A glutamate on one of the target's helices stands out at this site: the starting nanobody both rests an aromatic ring against it and hydrogen-bonds to it. The target is a RyR domain-containing protein from Lysinibacillus, possibly just one domain of it. All structures and binding effects described here come from computation, and none has been measured.

Target sequence: MNIELIAKICNNVTYEYCRSQCDFSEIIWDLVPDWQKETVINLVNFTLKNERTPEEMHEYWMAQMLEGGWVYGHIKDADLKTHPCIKQYEELQEYQRTKYKLIKAVVNSLF

Starting nanobody: QVQLVESGGGLVQPGRSLRLSCAASGYTSDDYYAAWYRQAPGKQRELVASIFPTDFLWYADSVKGRFTISRDNGKNTVYLQMNSLKPEDTAVYYCNVLGYPYWGQGTQVTVSS

Co-folded model of the target and the binder:
Amino acid sequence: MNIELIAKICNNVTYEYCRSQCDFSEIIWDLVPDWQKETVINLVNFTLKNERTPEEMHEYWMAQMLEGGWVYGHIKDADLKTHPCIKQYEELQEYQRTKYKLIKAVVNSLF
Amino acid sequence: QVQLVESGGGLVQPGRSLRLSCAASGYTSDDYYAAWYRQAPGKQRELVASIFPTDFLWYADSVKGRFTISRDNGKNTVYLQMNSLKPEDTAVYYCNVLGYPYWGQGTQVTVSS
């Protein structure tokens, strides 16, 4: 199975889900910058290698963002490197936590 | 409210070890994100190591295999064990927790012949 294809599916499923929750900050895969595509691919690989909880997936995603110099900010801004989800898993809104459950369902269904 | 105090720095020869400690107070959780950063003169502060609530560990490539982050659940203390120290590790080391916007004085580590 092609990991990049799985990552594309995960990205676009969460894109549509976020829009249903009135969060329009996500970008459809074909327009996603390469660094962000790499982040999604790495998360898919992380999820495939072992059974991962949504909390572990969030922590892995945060590690990538923090390594890249991103910090917490109320607004997602790639120029300032701020992201509202750079906080502990239990502090996320429910729809934000649900994204990891969707990614896990996609990954588990295709592998 | 949250207070972080770093200690354990010093002057050491290359190849030696140091253990840094970060005492956290005012924090209400037993498991929290904690990290060590360092700042060398004239450089930006950089992330060195992180420990997450699930005990997932992250390390910068420059220290991987030489440094180990850990915590003592009973003492509310985060540690950085630094082995095989190099002159390039010379910096002020700071600890921080997610959501805490202030930096303390840090602890100076100097690796020199």
């Amino acid at each position: 199975m092609n990991i990049e294809l799985i990552a594309k599916i995960c990205n676009n499923v969460t894109y549509e889900y976020c829009r249903s929750q009135c969060d329009f900050s996500e970008i459809i895969w074909d327009l996603v910058p390469d660094w962000q595509k790499e982040t999604v691919i790495n998360l898919v690989n992380f999820t495939l290698k072992n059974e991962r909880t949504p909390e572990e997936m969030h922590e892995y995603w945060m590690a990538q963002m923090l390594e890249g110099g991103w910090v917490y900010g109320h607004i997602k801004d790639a120029d300032l490197k701020t992201h509202p989800c750079i906080k502990q898993y239990e502090e996320l809104q429910e729809y934000q936590r649900t994204k990891y459950k969707l990614i896990k369902a996609v990954v588990n269904s295709l592998f | 409210q949250v207070q972080l105090v770093e200690s354990g720095g010093g002057l050491v020869q290359p190849g030696r070890s140091l253990r840094l400690s970060c005492a956290a107070s005012g924090y209400t959780s037993d498991d929290y994100y904690a990290a060590w950063y360092r700042q060398a003169p004239g450089k930006q502060r950089e992330l060195v190591a992180s420990i997450f609530p699930t005990d997932f560990l992250w390390y910068a490539d420059s220290v991987k295999g030489r440094f180990t982050i850990s915590r003592d659940n009973g003492k509310n203390t985060v540690y950085l064990q630094m082995n095989s120290l190099k002159p390039e590790d010379t910096a002020v080391y700071y600890c921080n927790v997610l959501g805490y916007p202030y930096w303390g004085q840090g602890t100076q580590v100097t690796v020199s012949s």

Residues are numbered sequentially along each chain, without an antibody numbering scheme. The glutamate is the target's Glu59, and it shares a helical surface with Tyr60, Met62, Ala63, Leu66 and Glu67, beside a loop bearing Ile86, Lys87 and Gln88. The binder's CDR2 lies against the helix, its framework Leu47 meets the target's Leu66, and CDR1 and CDR3 reach the loop. Each step mutates the best design so far and is compared with it.

## Step 1

Q: What is the expected affinity change for the Y33I, F52W, P53T variant?

A: A large predicted decrease. In the starting binder, Tyr33 of CDR1 rests on the target's Leu66 and makes a backbone hydrogen bond to its Gln88. In CDR2, Phe52 covers the target's Glu59, Met62 and Ala63, while Pro53 only grazes the surface. The variant has no reliable placement, so its contacts are unknown. The starting design stays.

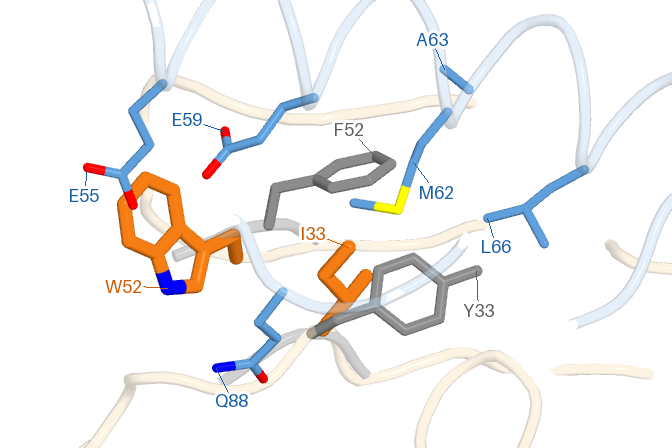
F52W and Y33I, overlaid on the earlier pose near the target's Glu59, Met62 and Leu66, with old side chains gray, new ones orange and target residues blue. The close-ups each come from a single predicted structure, whose polar contacts are dashed; the description keeps to bonds found in a majority of the models.

## Step 2

Q: Is the Y27N, F52H, P53K variant predicted to be affinity-enhancing, affinity-reducing or neutral?

A: Strongly affinity-reducing in the prediction. The binder's Tyr27, in CDR1, only brushes the target's Gln88. Histidine puts a more polar ring where Phe52 meets the target's Met62 and Ala63, and lysine frees a backbone that proline restrained. Either might matter, but no dependable complex emerges to inspect.

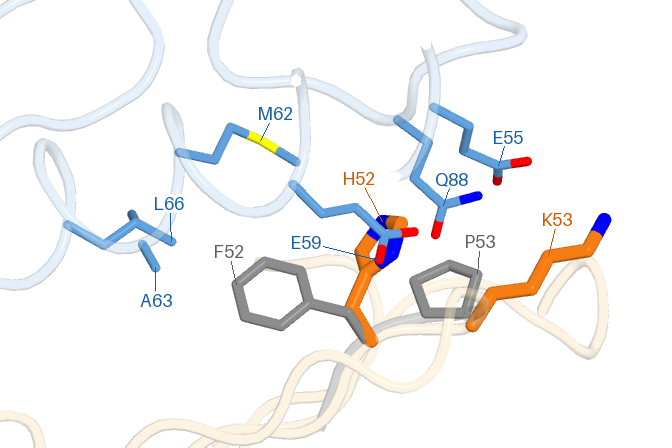
F52H and P53K, overlaid on the earlier pose beside the target's Glu55, Glu59 and Met62.

## Step 3

Q: How would you characterise the modelled impact of Y32K, F52Y and F56Y on the bound state?

A: It is predicted to be greatly destabilised. The binder's Tyr32, in CDR1, makes marginal contact with the target's Gln88, and its Phe56, in CDR2, leans on the target's Tyr60. The variant trades a ring for a charge and adds hydroxyls to two others. With its position uncertain, the cause is unresolved.

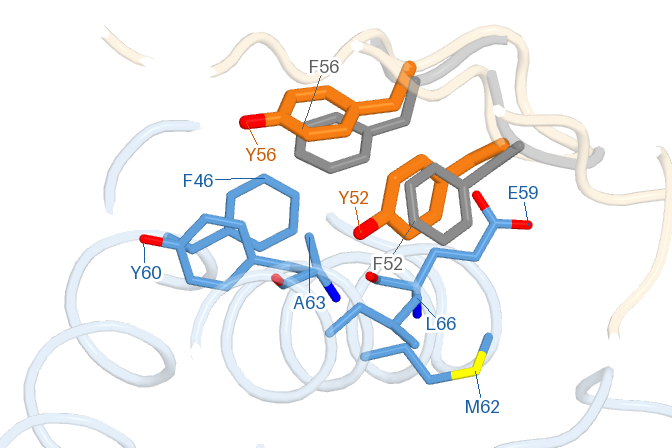
F52Y and F56Y, overlaid on the earlier pose near the target's Phe46, Tyr60 and Ala63.

## Step 4

Q: What affinity change is expected from Y27D with F52V?

A: A steep predicted drop, with no trustworthy binding arrangement. Valine may be too short to span the target's Glu59, Met62 and Ala63 as the binder's Phe52 does. The aspartate also adds negative charge near an acidic site, so the two effects cannot be separated.

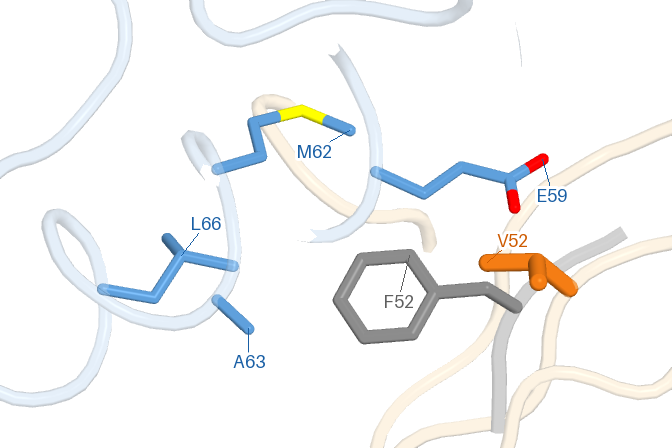
F52V beside the target's Glu59, Met62, Ala63 and Leu66.

## Step 5

Q: Classify the Y33I, F52Y, P53R variant as affinity-enhancing, affinity-reducing or neutral in the model.

A: Predicted to be affinity-reducing, by a wide margin. Arginine in place of the binder's Pro53 could in principle pair with the target's Glu55 or Glu59, but there is no credible pose to show it. Isoleucine also removes the ring that the binder's Tyr33 sets against the target's Leu66.

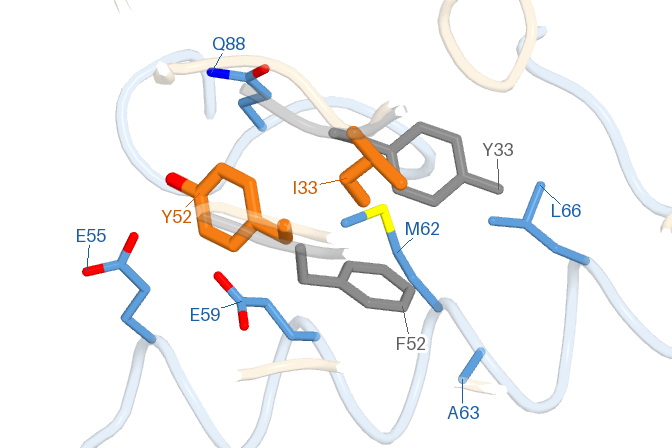
F52Y and Y33I, overlaid on the earlier pose near the target's Met62, Leu66 and Gln88.

## Step 6

Q: What do Y33N, P53M and F56P do to the modelled bound state?

A: They are predicted to destabilise it severely. The binder keeps Phe52 but gives up the rings that meet the target's Leu66 and Tyr60. Moving proline from position 53 to 56 could also reshape CDR2, though the variant's placement is too doubtful to tell.

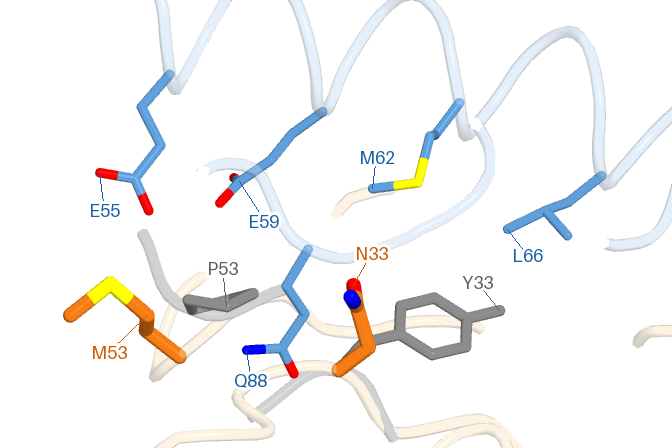
Y33N and P53M, overlaid on the earlier pose near the target's Glu59, Leu66 and Gln88.

## Step 7

Q: What is the expected affinity change for the D31T, F52L variant?

A: A large computed decrease. The binder's Asp31, in CDR1, only skims the target's Gln88, making Phe52 the likelier source. Leucine is hydrophobic too, but lacks a flat face to lay across the target's helix. This is an inference, as the variant has no convincing pose.

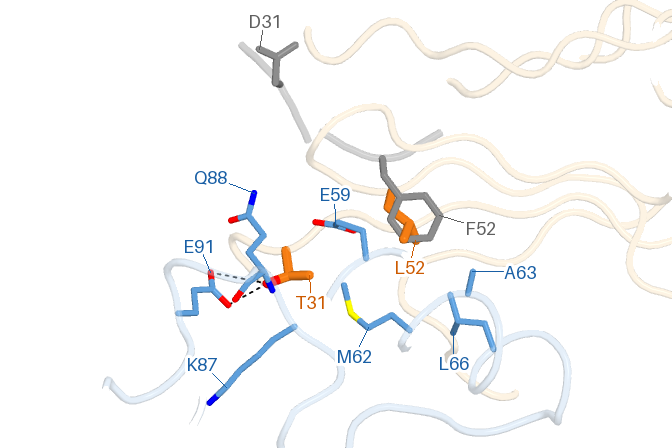
F52L and D31T with the target's Glu59, Met62, Gln88 and Glu91.

## Step 8

Q: Is D31L with F52H expected to enhance affinity, reduce it or leave it unchanged?

A: It is predicted to reduce it sharply, again without a dependable complex. Histidine at binder position 52 has now accompanied a large loss with different partner mutations. That suggests a small polar ring suits the target's Met62 and Ala63 poorly, although it is never tested alone.

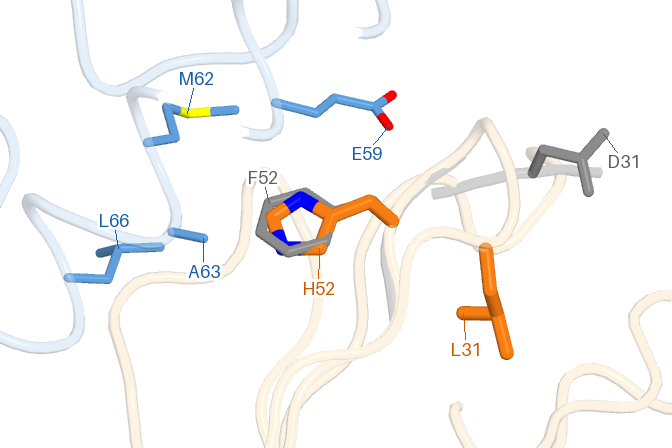
F52H and D31L, overlaid on the earlier pose near the target's Glu59, Met62 and Ala63.

## Step 9

Q: How would you characterise the modelled impact of Y27F, W58I and L98V on the bound state?

A: It is predicted to be destabilised, though less severely than in the earlier steps. The binder's Trp58, in CDR2, lies over the target's Ala63 and Glu67, hydrogen-bonding to the latter, which an isoleucine side chain cannot do. Its Leu98, in CDR3, nestles against the target's Met62, Ile86, Lys87 and Gln88, and valine has less reach. The new contacts cannot be reliably assigned.

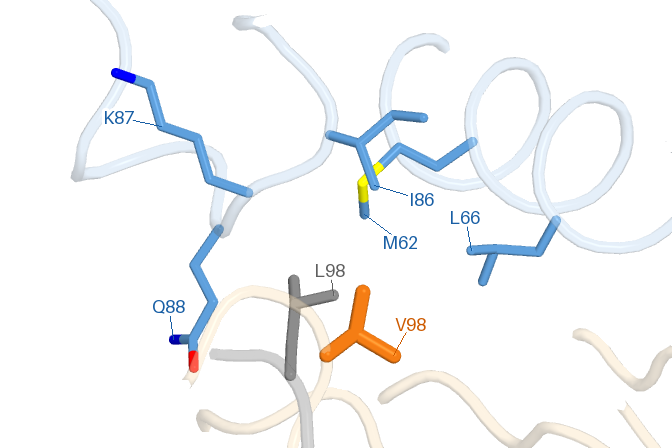
L98V among the target's Met62, Leu66, Ile86, Lys87 and Gln88.

## Step 10

Q: What affinity change is expected from P53T with W58Y?

A: A large predicted decrease. Tyrosine keeps binder position 58 aromatic, but its smaller ring may not match tryptophan's fit against the target's Ala63 and Glu67. No secure pose distinguishes that from the effect of replacing the binder's Pro53.

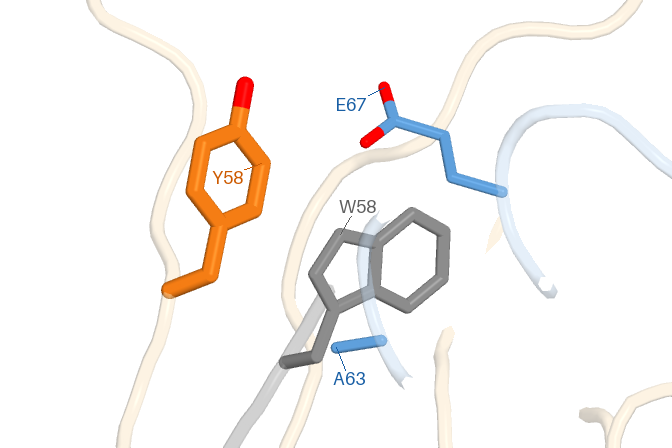
W58Y beside the target's Ala63 and Glu67.

## Step 11

Q: Classify the Y27N, F52W variant as affinity-enhancing, affinity-reducing or neutral in the model.

A: Affinity-reducing, with a clear but not drastic predicted loss. Since the binder's Tyr27 hardly meets the target, suspicion falls on tryptophan, which may be too bulky for Phe52's place on the helix. The variant's placement is uncertain, and the starting design remains the best design so far.

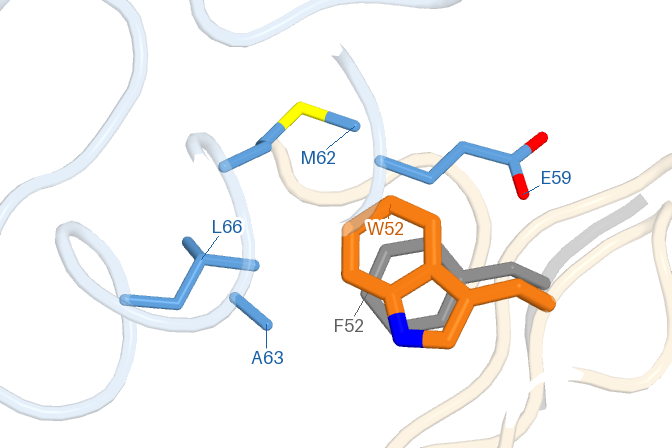
F52W against the target's Glu59, Met62, Ala63 and Leu66.

## Step 12

Q: What do Y33F and G99R do to the modelled bound state?

A: They are predicted to stabilise it. The binder's Phe33 keeps tyrosine's contact with the target's Leu66 and its backbone hydrogen bond to Gln88, and now presses against Gln88 too. In CDR3, Gly99 had no lasting contact, whereas Arg99 just reaches the target's Glu91, perhaps helped by their opposite charges. The binder's Pro53 also settles against the target's Gln88, while its Leu98 leaves that residue and Ile86. Neither mutation is isolated, and both are carried forward.

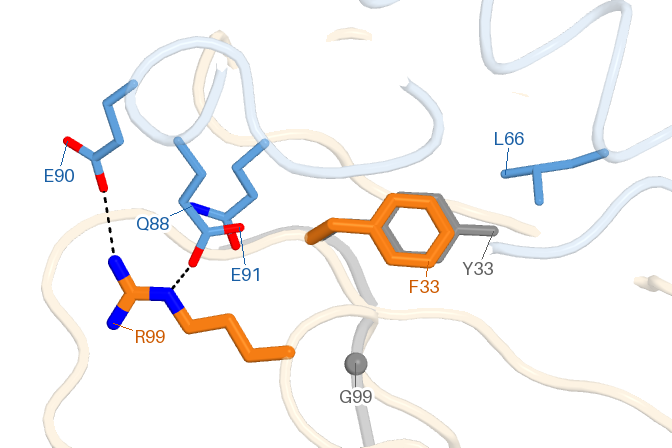
Y33F and G99R with the target's Leu66, Gln88, Glu90 and Glu91.

## Step 13

Q: What is the expected affinity change for the F52W, R99Y variant?

A: A large predicted decrease, with no reliable pose. Tryptophan may again crowd the target's helix, while tyrosine removes the positive charge that the binder's Arg99 brings near the target's Glu91. The step 12 design stays.

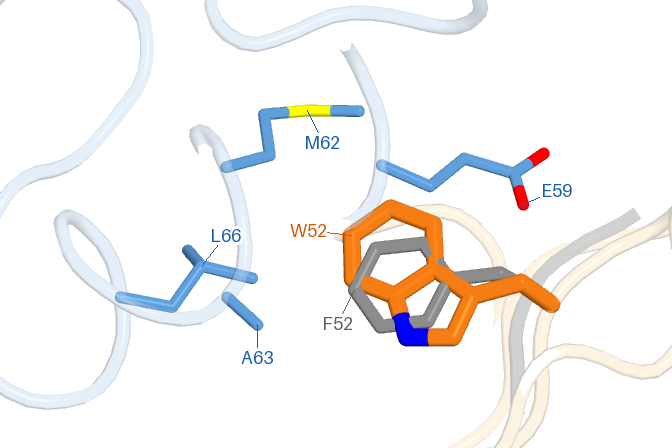
F52W near the target's Glu59, Met62, Ala63 and Leu66.

## Step 14

Q: Is F52Y with W58Y predicted to be affinity-enhancing, affinity-reducing or neutral?

A: Strongly affinity-reducing in the prediction. The binder's Phe52 and Trp58 both touch the target's Ala63, so the mutations alter adjoining parts of one patch. The new contacts are unknown, but this second loss with W58Y adds to the suspicion that tryptophan fits there better.

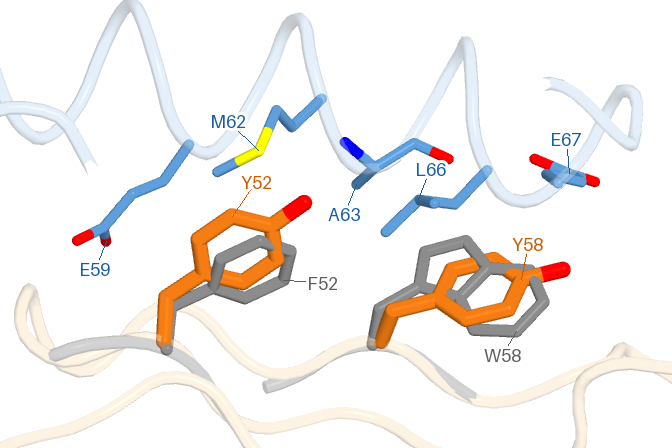
F52Y and W58Y, overlaid on the earlier pose near the target's Ala63, Leu66 and Glu67.

## Step 15

Q: How would you characterise the modelled impact of F52Y and P53T on the bound state?

A: It is predicted to be greatly destabilised. The binder's Pro53 now rests on the target's Gln88, and threonine could disturb that contact or loosen CDR2 beside the altered ring. Without a credible pose, the contacts offer no firm explanation.

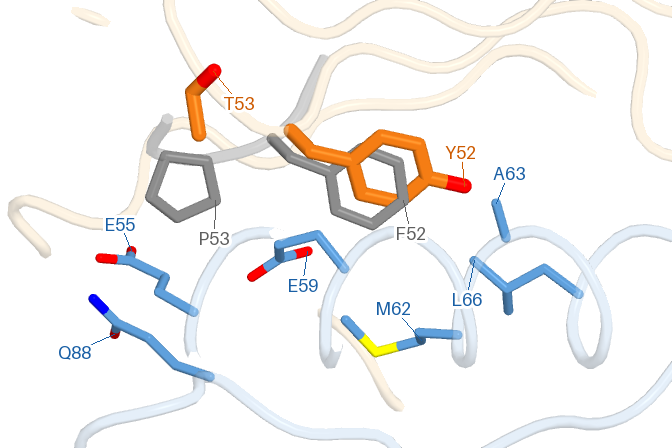
F52Y and P53T beside the target's Glu55, Glu59, Ala63 and Gln88.

## Step 16

Q: What affinity change is expected from F52Y, T54S and L98P?

A: A predicted increase. The binder's Tyr52 still covers the target's Glu59, Met62 and Ala63, and gains a hydrogen bond to the backbone of Ala63. In CDR2, Ser54 preserves threonine's backbone and side-chain hydrogen bonding to the target's Glu59, while losing its packing on Glu55 and Glu59. The binder's Pro98 meets the target's Leu66, whereas Leu98 lay against Lys87.

Elsewhere, the binder's Leu47 reaches the target's Glu67, its Phe56 exchanges the target's Ala63 for Phe46, and its Phe33 loses the backbone bond to the target's Gln88. Earlier F52Y variants all fared badly, so tyrosine's value probably depends on its surroundings. All three mutations are carried forward.

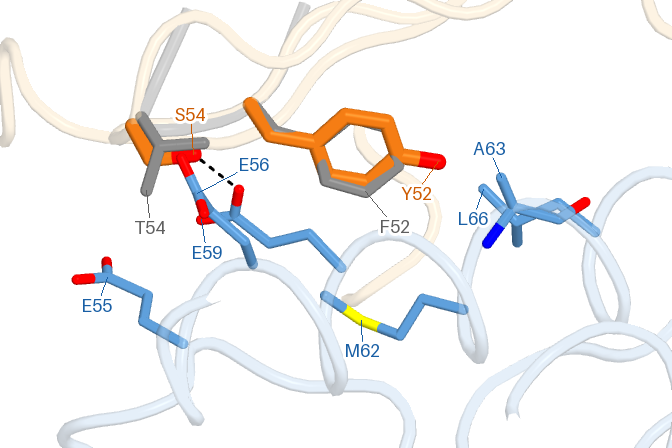
F52Y and T54S with the target's Glu55, Glu59, Met62 and Ala63.

## Step 17

Q: Classify the P53T, D55G variant as affinity-enhancing, affinity-reducing or neutral in the model.

A: Predicted to be affinity-enhancing. Where the binder's Pro53 lay against the target's Gln88, Thr53 hydrogen-bonds to the target's Glu55 and Glu59. Neither Asp55 nor Gly55 in the binder's CDR2 makes a steady contact, but glycine removes a negative charge near these glutamates and may let the loop adjust. That could explain why threonine is accommodated here, unlike in earlier variants.

The binder's Tyr32 now leans on the target's Gln88 and hydrogen-bonds to Glu91. Its Ser54 gains packing on the target's Glu55, while its Tyr52 loses the bond to the target's Ala63. Both mutations are kept.

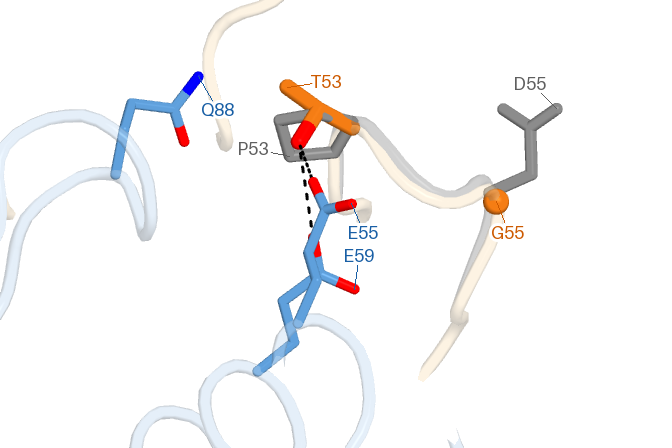
P53T and D55G near the target's Glu55, Glu59 and Gln88.

## Step 18

Q: What do R99L and P101L do to the modelled bound state?

A: They are predicted to destabilise it greatly, and the binder adopts a different pose. In the best design so far, its Arg99 lies against the target's Tyr72 and Lys87 and forms a salt bridge with Glu91. Leucine cannot make that bridge and meets the target's Gln88 instead. The binder's Pro101, in CDR3, touches the target's Val71, whereas Leu101 has no stable contact. The step 17 design stays.

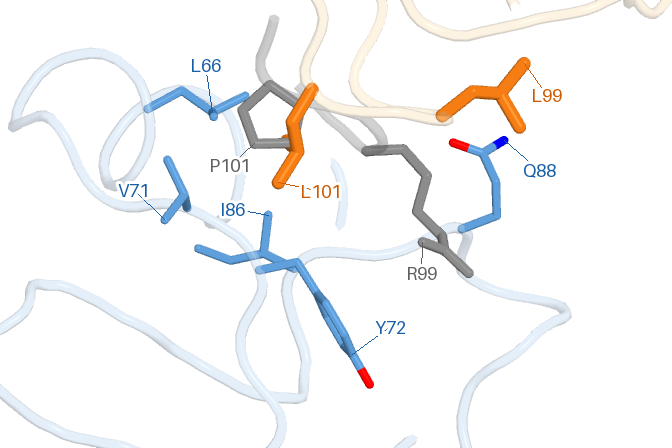
R99L and P101L, with the two designs superimposed, near the target's Val71, Tyr72 and Gln88.

## Step 19

Q: What is the expected affinity change for the F33N, P101I variant?

A: None to speak of in the prediction. The binder's Phe33 by now fits against the target's Met62, Ile86, Lys87 and Gln88, whereas Asn33 only grazes this region. Its Ile101 merely brushes the target's Val71 and Tyr72. The binder's Tyr32 also loses the target's Gln88 and Glu91, and its Pro98 loses a backbone hydrogen bond with the target's Tyr72.

These losses do not explain the unchanged outcome. Still, tolerance of isoleucine at binder position 101 hints that losing Arg99 mattered more in step 18. The mutations are not kept.

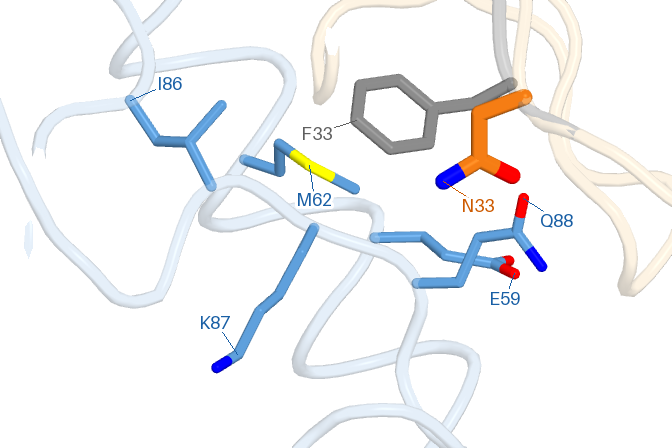
F33N near the target's Glu59, Met62, Ile86, Lys87 and Gln88.

## The resulting design

The overall best is the step 17 design, carrying Y33F, F52Y, P53T, T54S, D55G, L98P and G99R. It is predicted to bind far better than the starting nanobody, and its interface is modelled with confidence.

Final sequence: QVQLVESGGGLVQPGRSLRLSCAASGYTSDDYFAAWYRQAPGKQRELVASIYTSGFLWYADSVKGRFTISRDNGKNTVYLQMNSLKPEDTAVYYCNVPRYPYWGQGTQVTVSS

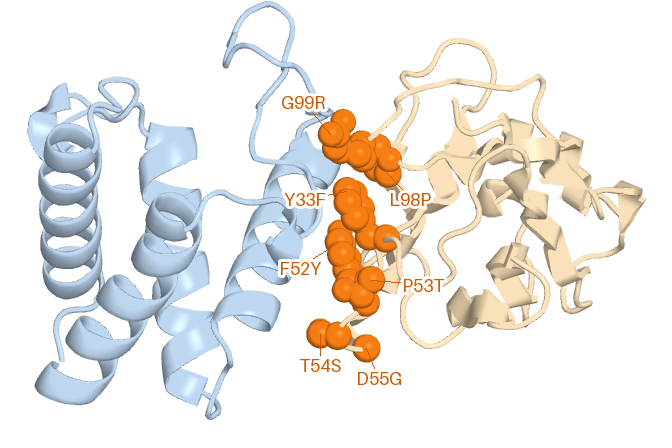
The whole final complex, with the target pale blue, the binder pale orange and side chains that differ from the start as orange spheres.

## What this target wants

The predictions favor an aromatic binder surface along the target's helix: phenylalanine or, in a suitable setting, tyrosine at position 52 over the target's Glu59, Met62 and Ala63, Phe56 against its Phe46 and Tyr60, and Trp58 across its Ala63 and Glu67. The binder's Leu47 and Pro98 supply nonpolar contact with the target's Leu66.

For the target's acidic residues, they favor small hydroxyl side chains at binder positions 53 and 54, facing Glu55 and Glu59, together with glycine at binder position 55. The target's Glu91 is met by the binder's Tyr32 and the positive charge of its Arg99. Phenylalanine at binder position 33 fills the space by the target's Met62 and Ile86, though positions 33 and 101 tolerate some change.

The predictions disfavor variants with tryptophan, histidine or an aliphatic residue at binder position 52, a smaller residue at 58, or an uncharged replacement for Arg99. Every mutation comes with others, so these preferences are inferences, and F52Y and P53T show that the same mutation can appear in both predicted losses and predicted gains.